Student: The target is a PaaI family thioesterase from Corynebacterium massiliense: MDTANHSATVNPAGKDTPPRSLTQLLQAAHQRDLNRDELAAVNAASTGLEALLGVRWTYLGPREARAEVELTGQLHQPFGATHGGTYAALAETVGSAASVAAAGRPMVGVNNSTDFLRPTSDGVLEARAVPCHLGRRTHLWEVTLTHDGRVVAVSRLRTMALDG

The starting design is an 80-residue minibinder: GSEELADAYDDLAYDSAFAIFRGASIPVLRKLLSDQEELAEQLRANFGGEDPRLMRILYEYTNKNIAELQAAIADKKANQ

How does it sit?

Tutor: Every structure and every mutation's effect here is inferred by computer prediction, not measured. The target residues we discuss are all numbered above 100, so lower numbers are the binder's. Binder helix 1 lies against the target loop from Gly135 to Arg137 and the strand residues Thr138 and Met160. Helix 3 covers Cys132, His133 and Leu140 and forms salt bridges with Glu142, Arg156 and Arg158. Each mutant is compared with its parent, the best design so far.

Student: Phe21, in helix 1, has no lasting target contact. Does Phe21Met weaken or strengthen binding?

Tutor: Neither; predicted binding is steady. Met21 rests against Met160, apparently without adding enough to matter, so the parent stays.

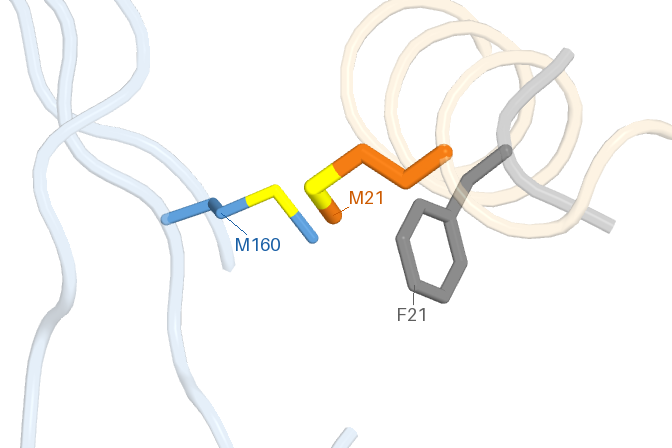
Phe21Met beside Met160, with the old side chain gray, the new one orange and the target's residues blue. Throughout, dashed lines are the polar contacts of just the one model drawn; some don't hold up in repeat predictions, and the text doesn't count them.

Student: Asp10, in helix 1, nestles against Gly135 through Thr138, hydrogen bonding to the backbone of Arg136, Arg137 and Thr138 and to the Thr138 side chain. Briefly: Asp10Arg and binding?

Tutor: It greatly impairs predicted binding, and no reliable pose emerges. A long, positive side chain probably cannot replace a small carboxylate in this arginine-bearing loop.

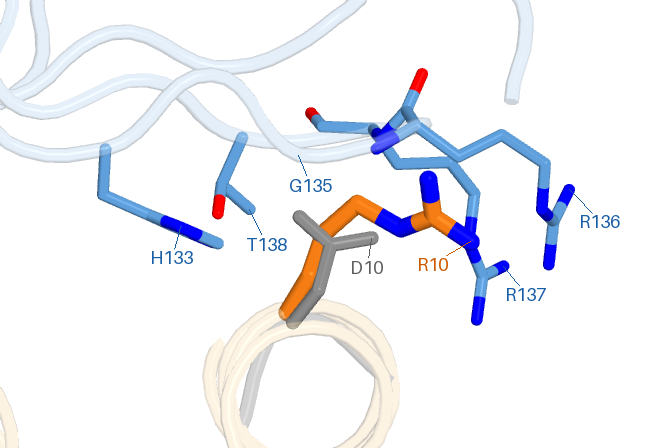
Asp10Arg laid onto the parent's pose, near His133 and Gly135 through Thr138.

Student: Leu54, in helix 3, leans on His133. How would you classify binding after Leu54His?

Tutor: Sharply decreased, in the prediction. The binder's placement becomes uncertain, perhaps because His133 is better covered by a nonpolar side chain than by another polar ring.

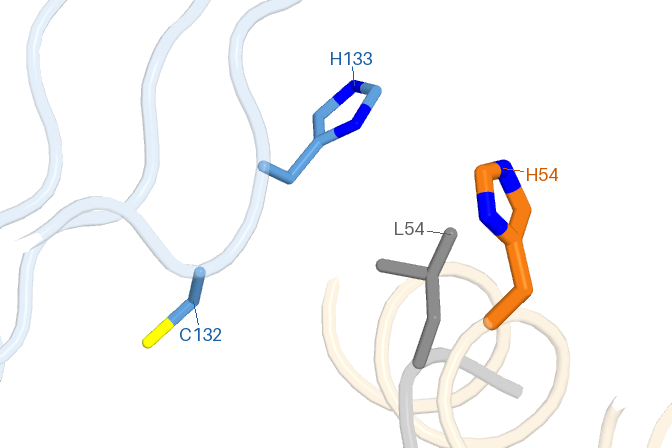
Leu54His laid onto the parent's pose, beside Cys132 and His133.

Student: Asp35, in helix 2, makes no consistent target contact. What verdict would you give Asp35Lys?

Tutor: Neutral; modelled binding is flat. Lys35 also stays clear of the target, which likely explains why reversing the charge matters little. Asp35 is kept.

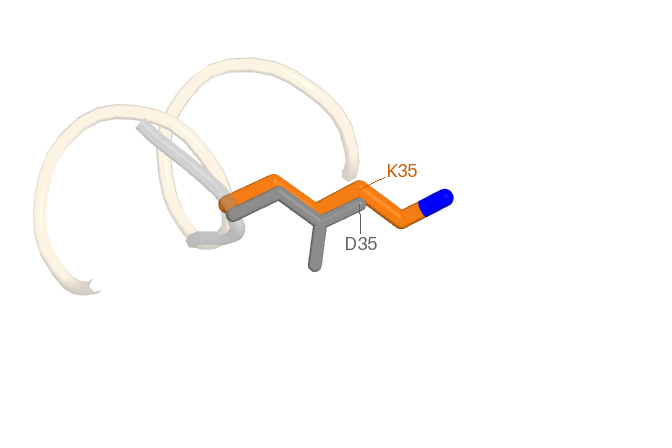
Asp35Lys, with no target residue close enough to draw.

Student: Back to Asp10 and its hydrogen bonds to the loop. Does Asp10Asn send binding up, down or leave it flat?

Tutor: Far down, by prediction, with no dependable pose. Asparagine is nearly the same size but neutral, which suggests the loop needs the charged carboxylate to accept its hydrogen bonds.

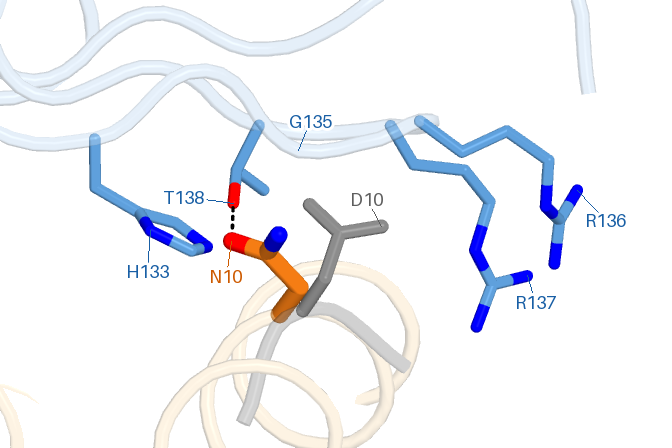
Asp10Asn with His133 and Gly135 through Thr138.

Student: Could Asp10Ile, at that same loop contact, give a tighter hold?

Tutor: No, a much looser hold is expected, and the binder finds no clear seat. Isoleucine's side chain cannot hydrogen bond, presumably leaving the loop's donors unsatisfied.

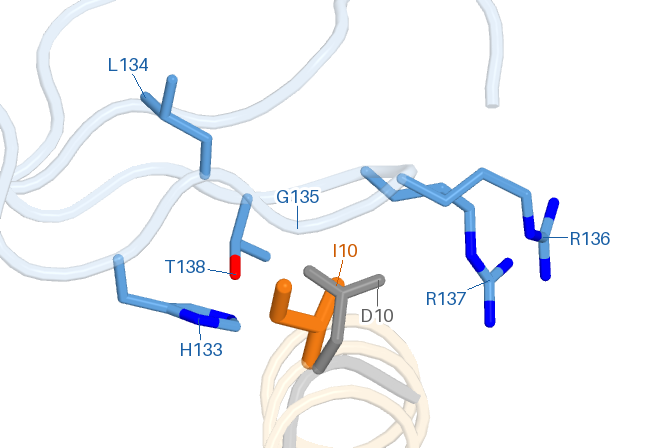
Asp10Ile laid onto the parent's pose, near His133 through Thr138.

Student: Tyr61, in helix 3, lies against Leu140. Does Tyr61Phe weaken or strengthen binding?

Tutor: It weakens predicted binding greatly. Phe61 touches Leu140, Arg156 and Arg158, while Tyr14 loses its hydrogen bond to the Ala161 backbone and Asp10 its packing against Thr138. The hydroxyl seems to matter, though these contacts don't explain so large a drop.

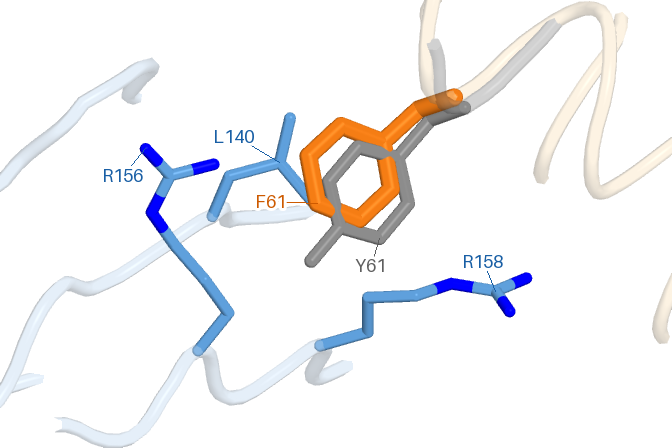
Tyr61Phe among Leu140, Arg156 and Arg158.

Student: Tyr14, in helix 1, contacts Arg137, Thr138, Met160 and Gly164, and hydrogen bonds to the backbone of Ala161 and Gly164. Briefly: Tyr14Asp and binding?

Tutor: It badly impairs modelled binding, leaving no trustworthy pose. Aspartate is probably too short and too polar to cover the surface the ring spans.

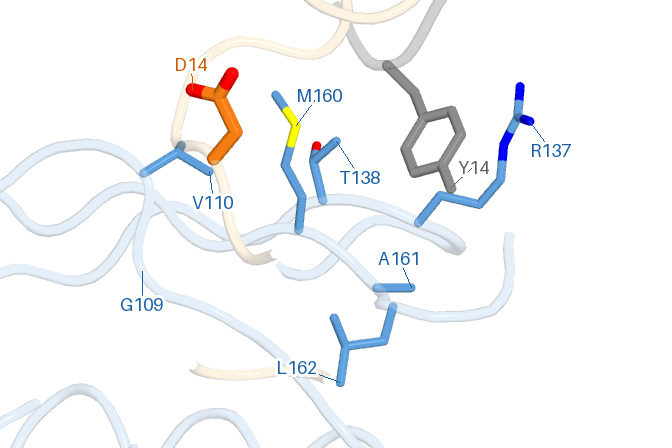
Tyr14Asp laid onto the parent's pose, near Val110, Arg137, Thr138, Met160 and Ala161.

Student: Tyr9, in helix 1, touches His133 and Leu140, and Tyr61 also touches Leu140. Is binding increased, decreased or unchanged by Tyr9Ile with Tyr61Asp?

Tutor: Heavily decreased, as computed, with the placement unresolved. Removing both rings may uncover Leu140, but their effects cannot be separated.

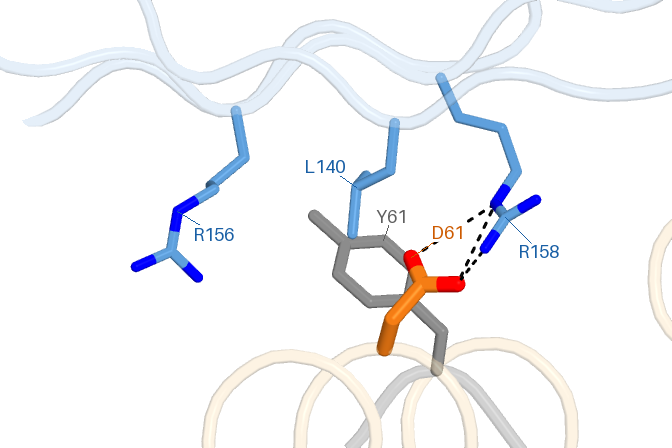
Tyr61Asp with Leu140, Arg156 and Arg158.

Student: What is your verdict on Asp10Tyr, replacing the aspartate bonded to the loop?

Tutor: Unfavourable; predicted binding falls steeply, without a convincing pose. A bulky neutral ring likely cannot reproduce the carboxylate's close hydrogen bonds. The starting design remains the parent.

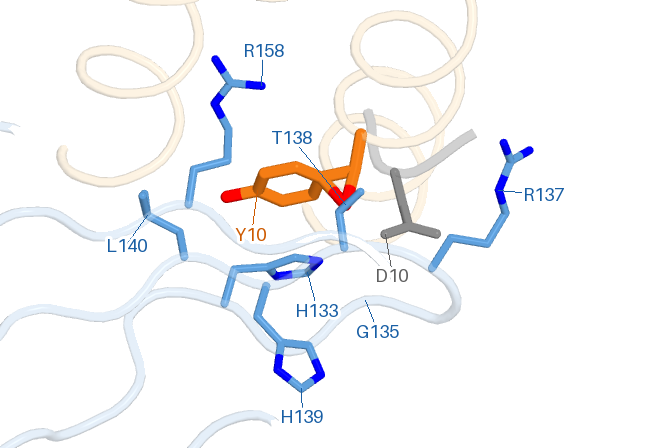
Asp10Tyr near His133, Gly135, Arg137, Thr138 and Leu140.

Student: Ile57, in helix 3, sits against Cys132. Up, down or flat for Ile57Leu?

Tutor: Up, in the prediction, and this mutant becomes the parent. Leu57 reaches Leu140 as well as Cys132, so branching farther from the backbone may fit this nonpolar patch better. Arg53 also no longer sits near the like-charged Arg156, although the Glu60 salt bridge to Arg156 and Asp10's packing against Thr138 are lost.

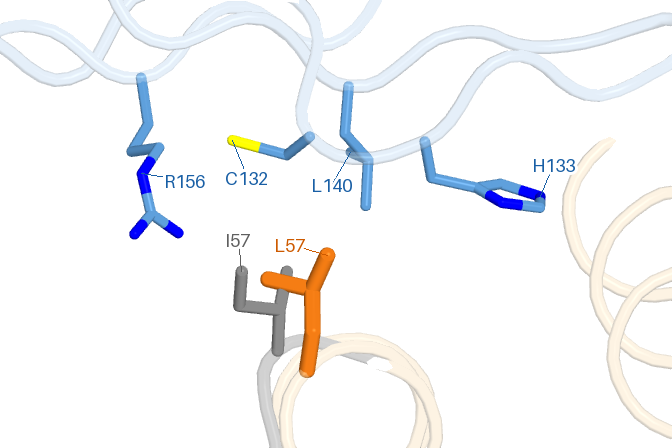
Ile57Leu among Cys132, His133, Leu140 and Arg156.

Student: Phe21 lacks a steady partner, and Asn65, in helix 3, hydrogen bonds to Arg158. Could Phe21Met with Asn65Ile tighten the hold?

Tutor: Yes, a tighter hold is predicted, and both carry forward. Met21 meets Met160, Ile65 only grazes Arg158, and Ala17 gains contact with Val110, while Tyr14 loses its bond to Ala161. Added nonpolar packing may outweigh the lost hydrogen bonds. Phe21Met alone is neutral in the earlier parent and Asn65Ile is untested alone, so the credit belongs to the pair.

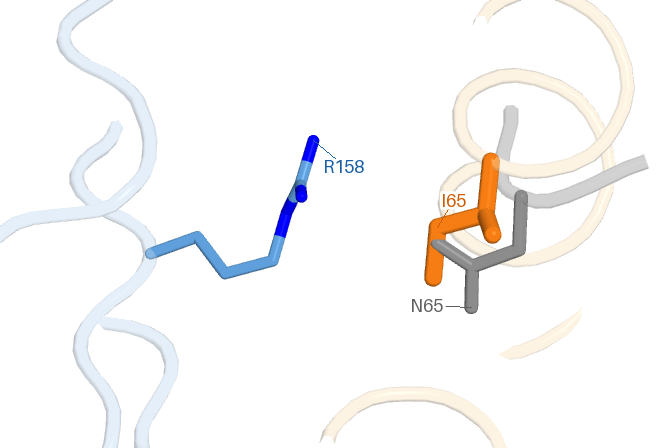
Asn65Ile beside Arg158.

Student: Leu57 touches Cys132 and Leu140. Does the reversal, Leu57Ile, weaken or strengthen binding?

Tutor: It weakens computed binding, so leucine stays. Ile57 merely brushes Leu140, and Ala17 loses Val110, supporting the idea that shape matters here even between isomers.

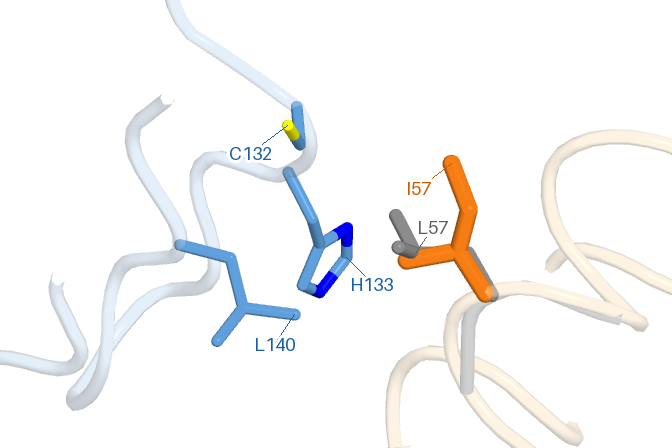
Leu57Ile with Cys132, His133 and Leu140.

Student: Tyr14 now rests on Arg137, Thr138, Met160 and Gly164. Briefly: Tyr14His and binding?

Tutor: No real effect is predicted, and Tyr14 stays. His14 keeps that packing except at Thr138, and hydrogen bonds to Arg137 and the Ala161 backbone. A smaller ring can apparently do what aspartate cannot.

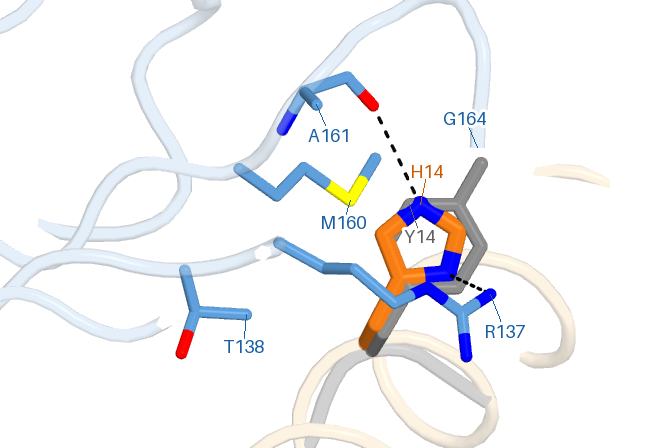
Tyr14His among Arg137, Thr138, Met160, Ala161 and Gly164.

Student: Met21 contacts Met160, and Leu57 contacts Cys132 and Leu140. How would you classify Met21Phe with Leu57Tyr?

Tutor: Expected binding is greatly decreased, and no settled pose appears. Earlier parents tolerate Phe21, so crowding by Tyr57 is plausible, though this mutant doesn't isolate it.

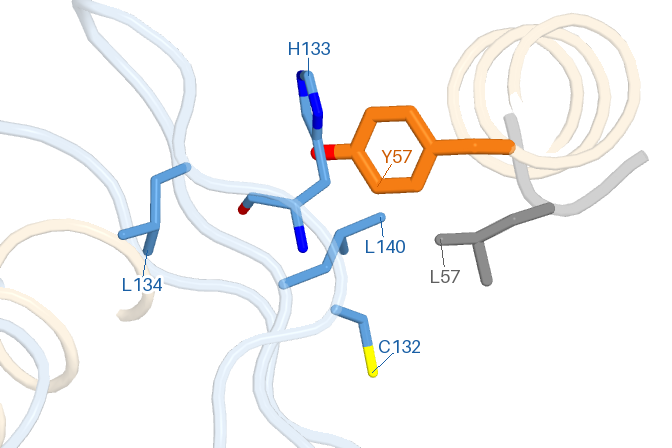
Leu57Tyr laid onto the parent's pose, near Cys132, His133, Leu134 and Leu140.

Student: Asp10 bonds to the loop, and Ala17, further along helix 1, touches Val110. Your verdict on Asp10Phe with Ala17Arg?

Tutor: Unfavourable; modelled binding drops a long way, with no reliable placement. Losing aspartate could account for that, given the single mutants, so we learn little about Arg17.

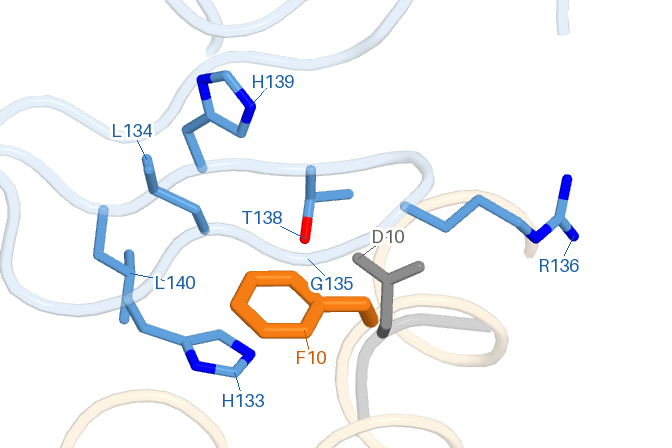
Asp10Phe laid onto the parent's pose, near His133, Gly135, Arg136 and Thr138.

Student: Ala6, in helix 1, skims His133, and Glu68, in helix 3, forms a salt bridge with Arg158. Up, down or flat for Ala6Asp with Glu68Ala?

Tutor: Far down, by prediction. Asp6 presses against His133 and hydrogen bonds to it, while Ala68 has no stable contact. The cost may come from the missing salt bridge, from partly burying a new charge, or both.

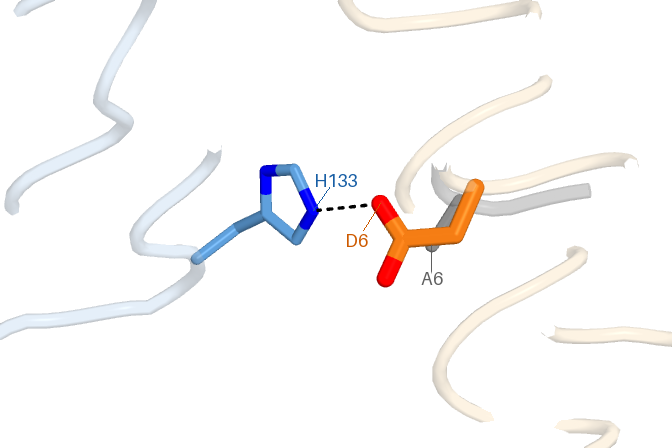
Ala6Asp beside His133.

Student: Asp11, in helix 1, forms salt bridges with Arg136 and Arg137, and Leu57 covers Cys132 and Leu140. Could Asp11Gln with Leu57Phe give a tighter hold?

Tutor: No, the predicted hold is much looser. Phe57 keeps leucine's partners and adds Arg156, and Tyr9 gains Leu140. However, Gln11 hardly reaches Arg137, Asp15 loses its salt bridge to Arg137, and Tyr14 loses Gly164. Lost charge pairing may outweigh the extra packing, or the larger ring may shift the binder.

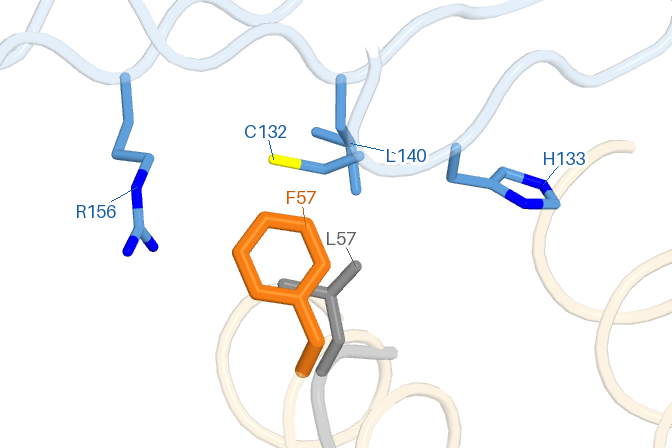
Leu57Phe among Cys132, His133, Leu140 and Arg156.

Student: Which design is best overall?

Tutor: The one carrying Phe21Met, Ile57Leu and Asn65Ile. Its interface is confidently modelled, and it is predicted to bind far better than the start.

Its sequence is: GSEELADAYDDLAYDSAFAIMRGASIPVLRKLLSDQEELAEQLRANFGGEDPRLMRLLYEYTNKIIAELQAAIADKKANQ

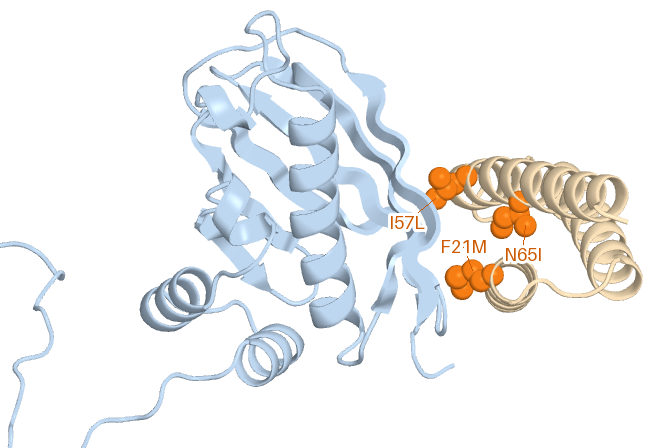
The final complex, with the target pale blue, the binder pale orange and the side chains that differ from the start as orange spheres.

Student: So what does this target want from a binder?

Tutor: On helix 1, the predictions favor Asp10 hydrogen bonded into the target's loop, with Asp11 and Asp15 pairing with the loop's arginines, though those salt bridges are not tested alone. Position 14 suits a ring, either tyrosine or histidine, while Ala17 and Met21 supply nonpolar contact with Val110 and Met160.

On helix 3, they favor leucine at 54 against His133, leucine at 57 across Cys132 and Leu140, and tyrosine at 61 on Leu140. Support for Tyr9 on His133, Glu68 opposite Arg158, and Met21 with Ile65 comes only from paired mutations.

They argue against replacing Asp10, even with asparagine, and against aspartate at 14, histidine at 54, isoleucine at 57 or phenylalanine at 61. Aromatic rings at 57 look risky too, though both appear alongside another mutation.